The starting design is a nanobody modelled against oxidized purine nucleoside triphosphate hydrolase from the Patescibacteria group. Its CDR3 loop reaches into a hydrophobic pocket bordered by charged residues, while CDR1 and CDR2 rest against nearby target loops.

Target sequence: MTRKQLTLCIIHEHPRVLLGMKKRGFGEGRWNGFGGKVDAGETIEDAARREVLEECGVSVGELKKRGVLEFSFERNPEEILEVHIFKAEHFEGTPEETEEMKPEWFTVASIPYTEMWPDDIHWMPLFFAGKCFKGSFHFGEGDTILKSALEEIPEE

Starting nanobody: QVQLVESGGGMVQPGGSLRLSCAASGFLFSFYYMSWVRRAPGKGPEWVSSISSDGGRTLYADSVKGRFTISRDNAKNTLYLQMNSLKPEDTALYYCAKEGARFEDDYDDWGQGTQVTVSS

The two are predicted to dock like this:
Amino acid sequence: MTRKQLTLCIIHEHPRVLLGMKKRGFGEGRWNGFGGKVDAGETIEDAARREVLEECGVSVGELKKRGVLEFSFERNPEEILEVHIFKAEHFEGTPEETEEMKPEWFTVASIPYTEMWPDDIHWMPLFFAGKCFKGSFHFGEGDTILKSALEEIPEE
Amino acid sequence: QVQLVESGGGMVQPGGSLRLSCAASGFLFSFYYMSWVRRAPGKGPEWVSSISSDGGRTLYADSVKGRFTISRDNAKNTLYLQMNSLKPEDTALYYCAKEGARFEDDYDDWGQGTQVTVSS
């Protein structure tokens, strides 16, 4: 059983949110926040800042931890993805398209959930309501959620 | 431990063909997207091609479209690159790379590479 630590940062300047279109690879054609693996010797928050800069060209400073989500897959039972979810309310620079992502602004009301991973519609409303949360999603074939749990937790 | 072992490189004249292979182990090959990346002398890595986990979607850099074909055999844990109509500018060290799953976005695992040299 391997547990991988990952980050996901959502830049949210209410009522707008910055999302990136994944241009190629796993999940291509879907909108996401910005994130990736935590490198050896790197703090989780530093990894989140680094990934935002790499994927859309902006620098974030203060991060607000919103939750931790665990993802697992029926077809790959030896791996758990532990994803640390951050909100950034401020950034410096101008979002720019990279090889990996094409950033675009949405309003919270216009988030295109049907063009996103199917778990997003379940936890992102808690995120936008300013809540902290923890949960898990177990995926089967065709990106189907077979099993899930999600609960609100106190802010730290 | 992820292991990726490329083979099939060599010297070839312009217009020739080569087929690269990549033997994969240490992970569930059929779950992951895979890529070929190349590094020409004195240059940084250049993405060449990617293939989805079931092989149903393929993507190519503009510089190789129509000449290169990526494929995979999930039963043999092997990734392939058929390279036709080779040009001197295709000369590079070619790497097989495992793409990340959701929330992973870099080629963190790749092999030692196999040299392709297209000499005029």
């Amino acid at each position: 059983m391997t547990r991988k630590q990952l980050t996901l940062c959502i830049i949210h300047e209410h009522p707008r949110v910055l999302l990136g279109m994944k241009k190629r690879g796993f999940g291509e054609g879907r909108w996401n926040g910005f994130g990736g693996k935590v490198d050896a010797g790197e703090t989780i928050e530093d990894a989140a800042r680094r990934e935002v800069l790499e994927e859309c060209g902006v620098s974030v400073g203060e991060l607000k931890k919103r939750g931790v989500l665990e993802f697992s897959f029926e077809r790959n039972p030896e791996e758990i993805l532990e994803v640390h979810i951050f909100k950034a309310e401020h950034f410096e620079g101008t979002p720019e398209e990279t090889e990996e992502m094409k950033p675009e602004w949405f309003t919270v009301a216009s988030i295109p959930y049907t063009e996103m991973w199917p778990d997003d519609i379940h936890w992102m409303p808690l995120f936008f309501a300013g809540k902290c949360f923890k949960g898990s999603f177990h995926f089967g074939e065709g990106d189907t959620i077979l099993k899930s749990a999600l609960e609100e937790i106190p802010e730290e | 431990q992820v292991q990726l072992v490329e083979s099939g490189g060599g010297m070839v004249q312009p217009g020739g063909s080569l087929r690269l292979s990549c033997a994969a182990s240490g992970f569930l090959f059929s779950f992951y997207y895979m890529s070929w990346v190349r590094r020409a002398p004195g240059k940084g890595p250049e993405w060449v091609s990617s293939i989805s986990s079931d092989g149903g979607r393929t993507l190519y850099a503009d510089s190789v479209k129509g000449r290169f074909t990526i494929s995979r055999d999930n039963a043999k844990n092997t990734l392939y690159l058929q390279m036709n109509s080779l040009k001197p500018e295709d000369t590079a060290l070619y790497y097989c790379a495992k793409e990340g799953a959701r929330f992973e976005d870099d080629y963190d695992d790749w092999g030692q590479g196999t040299q392709v040299t297209v000499s005029s």

All structures and changes in binding here come from computation, not measurement. Residues are numbered sequentially along each chain, without an antibody scheme. Each step makes a substitution in the reference, the best nanobody so far.

## Step 1: Y32N

In CDR1, Tyr32 hydrogen-bonds to the target's Asn76 and Glu79. Can asparagine take its place?

Prediction: The variant is far less likely to bind, and the model cannot place it reliably. Asparagine is probably too short to reach these partners.

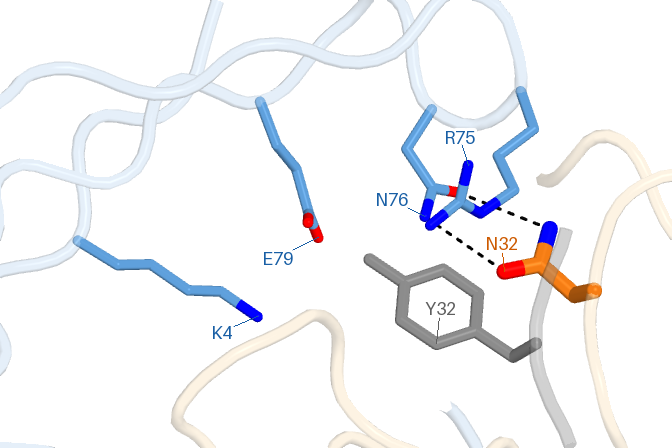
Y32N, with the old side chain gray, the new one orange, and target residues including Asn76 and Glu79 blue. Only one of the repeated predictions is pictured each time, with dashes for its possible hydrogen bonds; the description keeps to bonds found in a majority of the models.

## Step 2: D105N

Asp105 in CDR3 lies near the target's Glu51 and Glu55. What happens when it becomes asparagine?

Prediction: By the model, binding is more likely, and D105N joins the reference. Asn105 hydrogen-bonds to target Lys22 and Glu55 and touches Glu100 and Met101. The neutral amide presumably relieves repulsion between acids while keeping nearly the same shape.

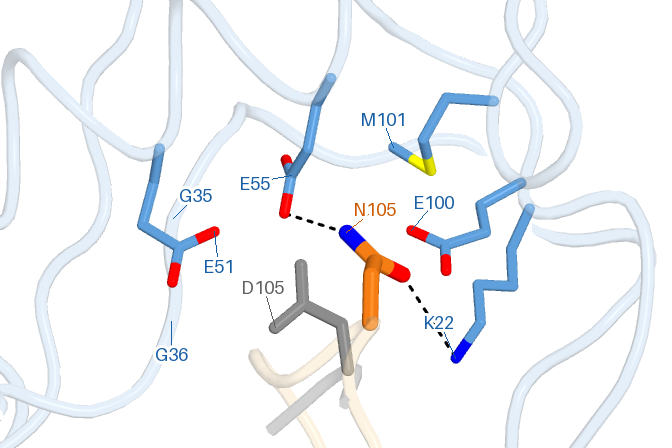
D105N among target Lys22, Glu51, Glu55, Glu100 and Met101.

## Step 3: Y32N

Binder Tyr32 still hydrogen-bonds to target Asn76 and Glu79. How does asparagine fare here alongside D105N?

Prediction: This variant is less likely to bind than the reference. Asn32 has no lasting partner, and in the same loop Leu28 loses target Asn76 and Phe31 loses target Phe73. Tyrosine may help hold CDR1 in place.

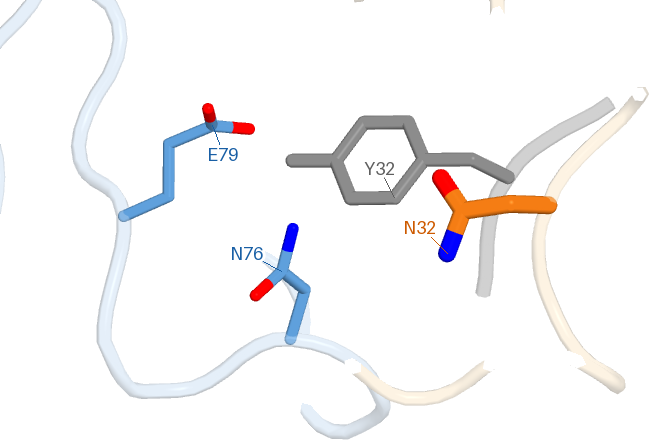
Y32N beside target Asn76 and Glu79.

## Step 4: S30T

Ser30 in CDR1 only grazes target Arg75. Does threonine's extra methyl group matter?

Prediction: Binding is about as likely as before, so the reference keeps serine. A backbone hydrogen bond to Arg75 appears, but seems to add little at this edge of the interface.

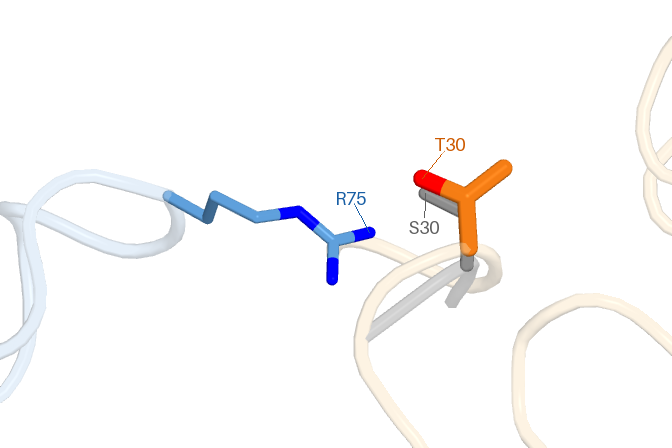
S30T next to target Arg75.

## Step 5: E104Q

Glu104 in CDR3 forms a salt bridge with target Lys4, touches Leu6 and Lys37, and has a backbone hydrogen bond to Lys22. What does glutamine do here?

Prediction: The model finds binding more likely, and E104Q is carried forward. Gln104 hydrogen-bonds to Lys4 and retains Leu6 and Lys22. Binder Phe103 gains contact with Leu6, although Asn105 lets go of Lys22. An amide may satisfy Lys4 while costing less to bury than a charge.

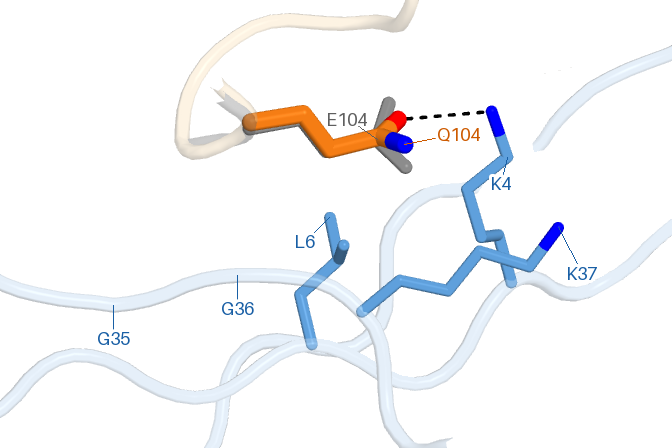
E104Q with target Lys4, Leu6 and Lys37.

## Step 6: F103M

Phe103 in CDR3 nestles against target Leu6, Leu8, Phe71 and Val83, its backbone hydrogen-bonded to that of Gly36. How does methionine compare?

Prediction: The design becomes less likely to bind, so phenylalanine stays. Met103 keeps Leu8, Phe71 and Val83 but loses Leu6 and Gly36, and binder Gln104 loses its bond to target Lys4. A flexible chain probably fills the pocket less well than a ring.

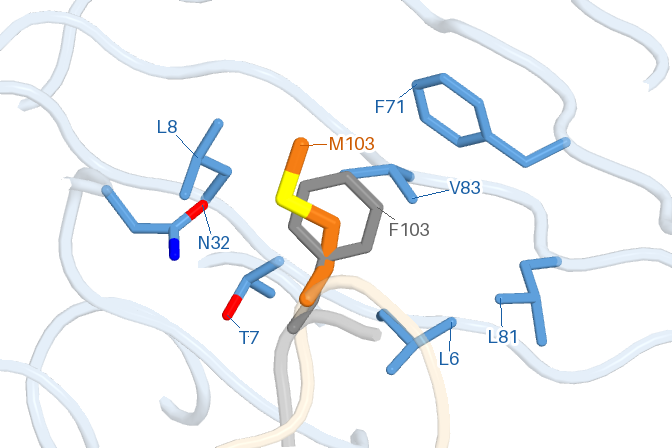
F103M amid target Leu6, Leu8, Phe71 and Val83.

## Step 7: E99R

Glu99 in CDR3 makes only glancing contact with target Gly25 and Phe26. What if arginine reverses its charge?

Prediction: Binding is far less likely, with no dependable modelled complex, and Glu99 remains. Its light contacts do not explain this. Arginine might disturb the loop's shape or be repelled by target Arg24.

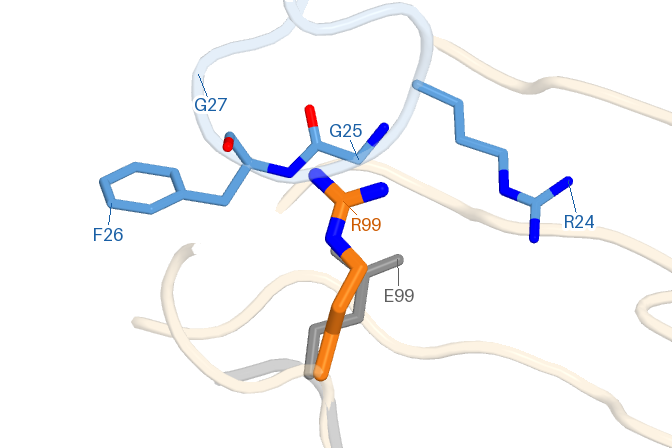
E99R laid onto the reference pose, near target Arg24, Gly25 and Phe26.

## Step 8: S53G

Ser53 in CDR2 has no persistent contact with the target. What follows when glycine removes its side chain?

Prediction: The modelled chance of binding is essentially unchanged, and the reference stands. Gly53 also stays clear of the target, though binder Phe31 picks up target Phe26. The serine apparently contributes little.

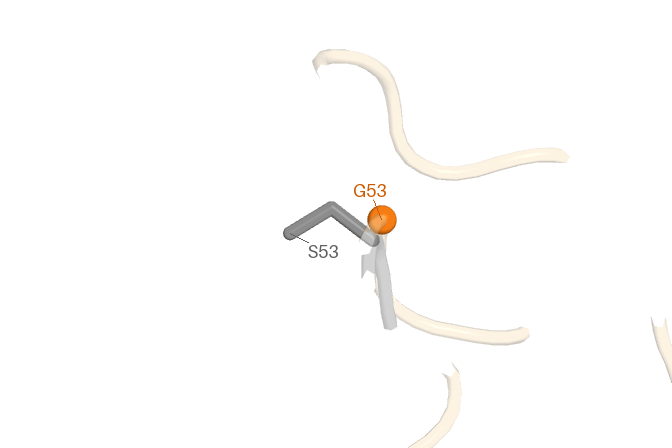
S53G, with no target residue close enough to draw.

## Step 9: N105R

Binder Asn105 hydrogen-bonds to target Glu55 and lies against Glu100 and Met101. How does this acidic patch receive arginine?

Prediction: The variant is less likely to bind and is set aside. Arg105 forms a salt bridge with target Glu54 but gives up Met101 and the hydrogen bond to Glu55. Binder Phe103 loses target Leu6, and Gln104 its bond to target Lys4, suggesting that the long side chain displaces the loop.

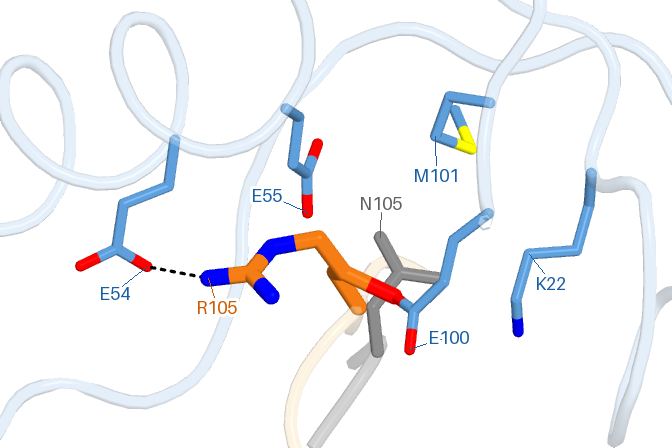
N105R near target Glu54, Glu55, Glu100 and Met101.

## Step 10: R102F

Arg102 in CDR3 contacts target Phe26, Phe71 and Trp117 and forms salt bridges with Asp119 and Asp120. What comes of exchanging it for phenylalanine?

Prediction: More likely to bind by the model, this variant becomes the reference. Phe102 sits against target Phe71, Leu81, Trp117 and Phe139, with a backbone hydrogen bond to Lys22. Burying a ring among these hydrophobic groups plausibly outweighs the lost salt bridges.

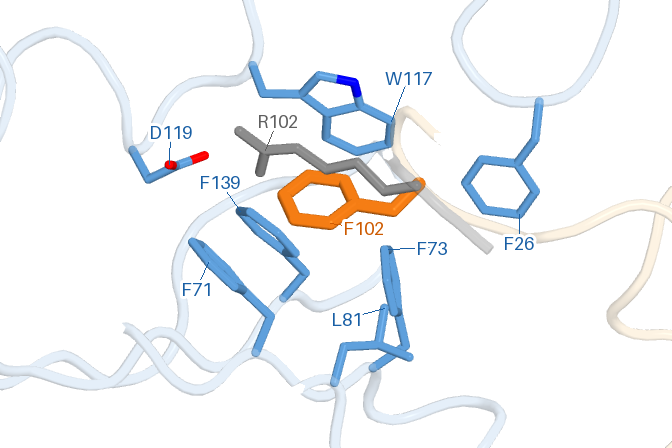
R102F among target Phe71, Leu81, Trp117, Asp119 and Phe139.

## Step 11: D108Y

Asp108 in CDR3 has a salt bridge to target Lys4 and a backbone hydrogen bond to Lys37. Does tyrosine suit this position?

Prediction: Binding becomes far less likely, and no convincing arrangement emerges. Asp108 is retained. Its charge probably matters beside these lysines, though tyrosine's bulk could also be responsible.

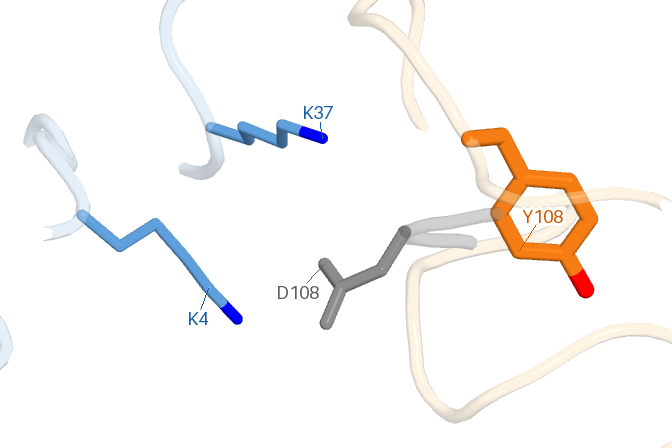
D108Y laid onto the reference pose, beside target Lys4 and Lys37.

## Step 12: E99R

Binder Glu99 still just brushes target Gly25 and Phe26. With R102F in place, what does arginine do?

Prediction: Once more the variant is far less likely to bind and cannot be placed with confidence. Glu99 stays, and the repeat suggests a role that its direct contacts do not reveal.

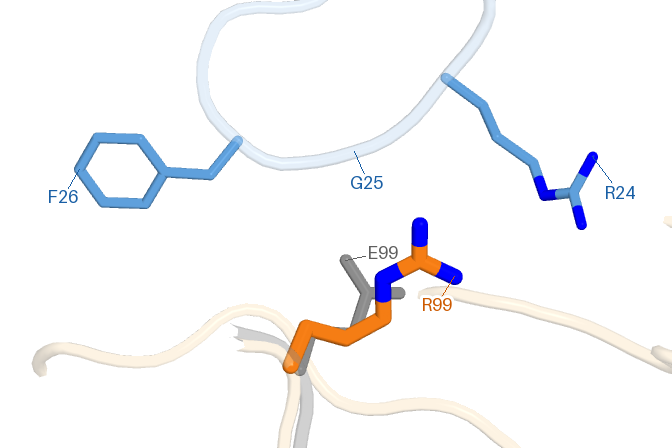
E99R overlaid on the reference pose, with target Arg24, Gly25 and Phe26.

## Step 13: F103Q

Binder Phe103 now touches target Leu6, Thr7, Leu8, Asn32, Gly35 and Val83. Is glutamine a match for these surroundings?

Prediction: The model rates binding far less likely and settles on no reliable pose, so Phe103 remains. A polar amide is presumably a poorer replacement than methionine in this largely hydrophobic pocket.

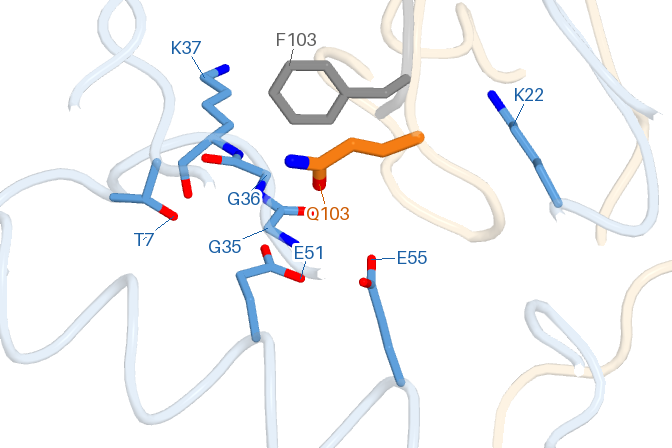
F103Q laid onto the reference pose, near target Thr7, Lys22, Gly35 and Gly36.

## Step 14: N105H

Binder Asn105 keeps its hydrogen bond to target Glu55 and its contacts with Glu100 and Met101. Can histidine, another hydrogen-bond donor, serve here?

Prediction: Histidine leaves the design far less likely to bind, without a trustworthy pose, and asparagine is kept. Together with aspartate and arginine, this points to a site that prefers a small, neutral side chain.

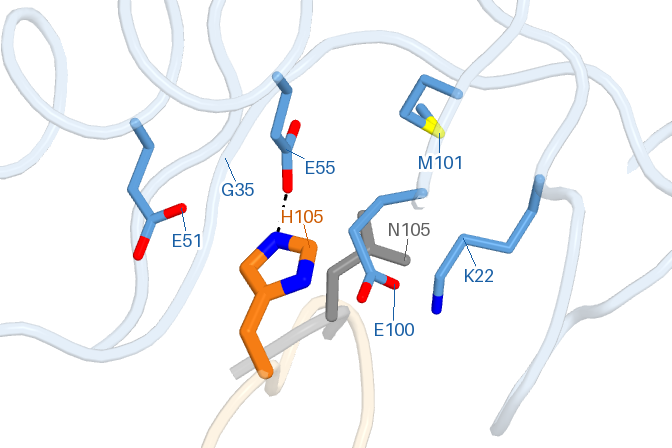
N105H with target Glu51, Glu55, Glu100 and Met101.

## Step 15: A101F

Ala101 in CDR3 rests on target Phe26. What is the effect of giving it an aromatic ring?

Prediction: Binding is less likely, so alanine stays. Phe101 reaches target Phe26 and Phe73, while binder Phe31 loses Phe26. The ring may compete with CDR1 for space.

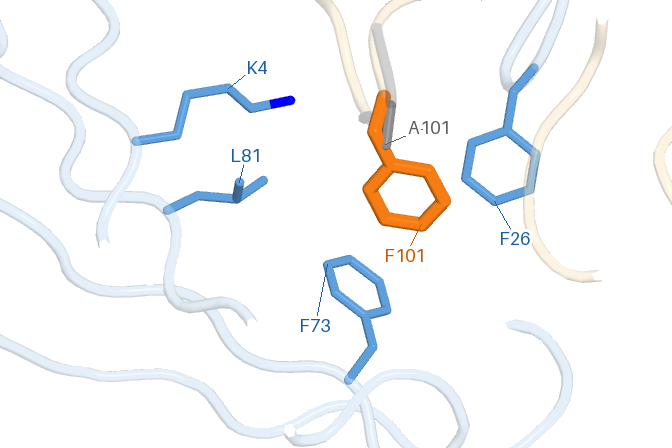
A101F near target Phe26, Phe73 and Leu81.

## Step 16: L59E

Leu59 in CDR2 leans against target Arg24. How does glutamate behave there?

Prediction: The variant is about equally likely to bind, and leucine is kept. Glu59 lies near target Glu28 instead of pairing with Arg24, and binder Phe102 loses its backbone bond to target Lys22. These contacts do not explain why the outcome holds level.

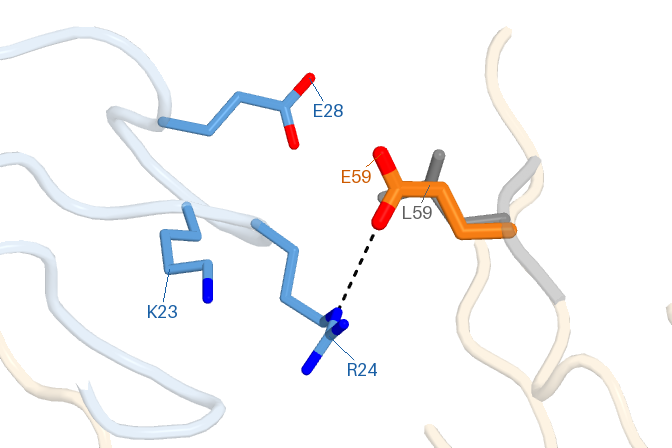
L59E beside target Lys23, Arg24 and Glu28.

## The resulting design

The best design overall is R102F+E104Q+D105N. By the model it is far more likely to bind than the start, although its interface is predicted with only moderate confidence.

Final nanobody: QVQLVESGGGMVQPGGSLRLSCAASGFLFSFYYMSWVRRAPGKGPEWVSSISSDGGRTLYADSVKGRFTISRDNAKNTLYLQMNSLKPEDTALYYCAKEGAFFQNDYDDWGQGTQVTVSS

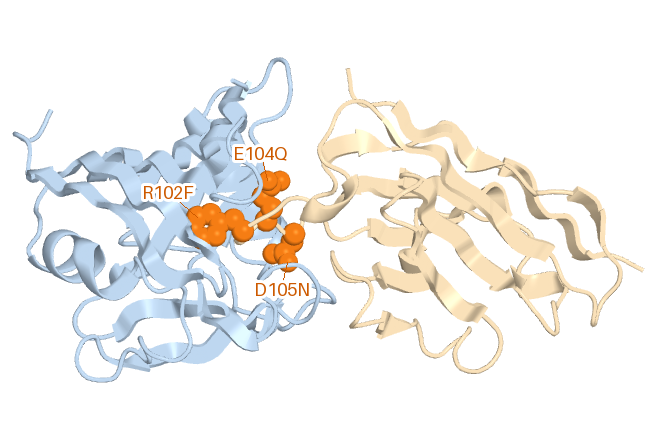
The final complex, with the target pale blue, the binder pale orange and the side chains that differ from the start as orange spheres.

The predictions favor a CDR3 with aromatic rings at 102 and 103, set against the target's hydrophobic surfaces, followed by neutral amides: Gln104 for target Lys4 and the compact Asn105 for target Glu55. They also favor keeping the binder's Tyr32 for its long hydrogen-bonding reach, Asp108 for its salt bridge, and Glu99 despite its sparse contacts.

By the same predictions, the things to avoid in the binder are a short amide at 32, arginine at 99, bulky rings at 101 or 108, flexible or polar replacements at 103, and charged or larger side chains at 105. Positions 30, 53 and 59 tolerate the substitutions tried, with no clear gain.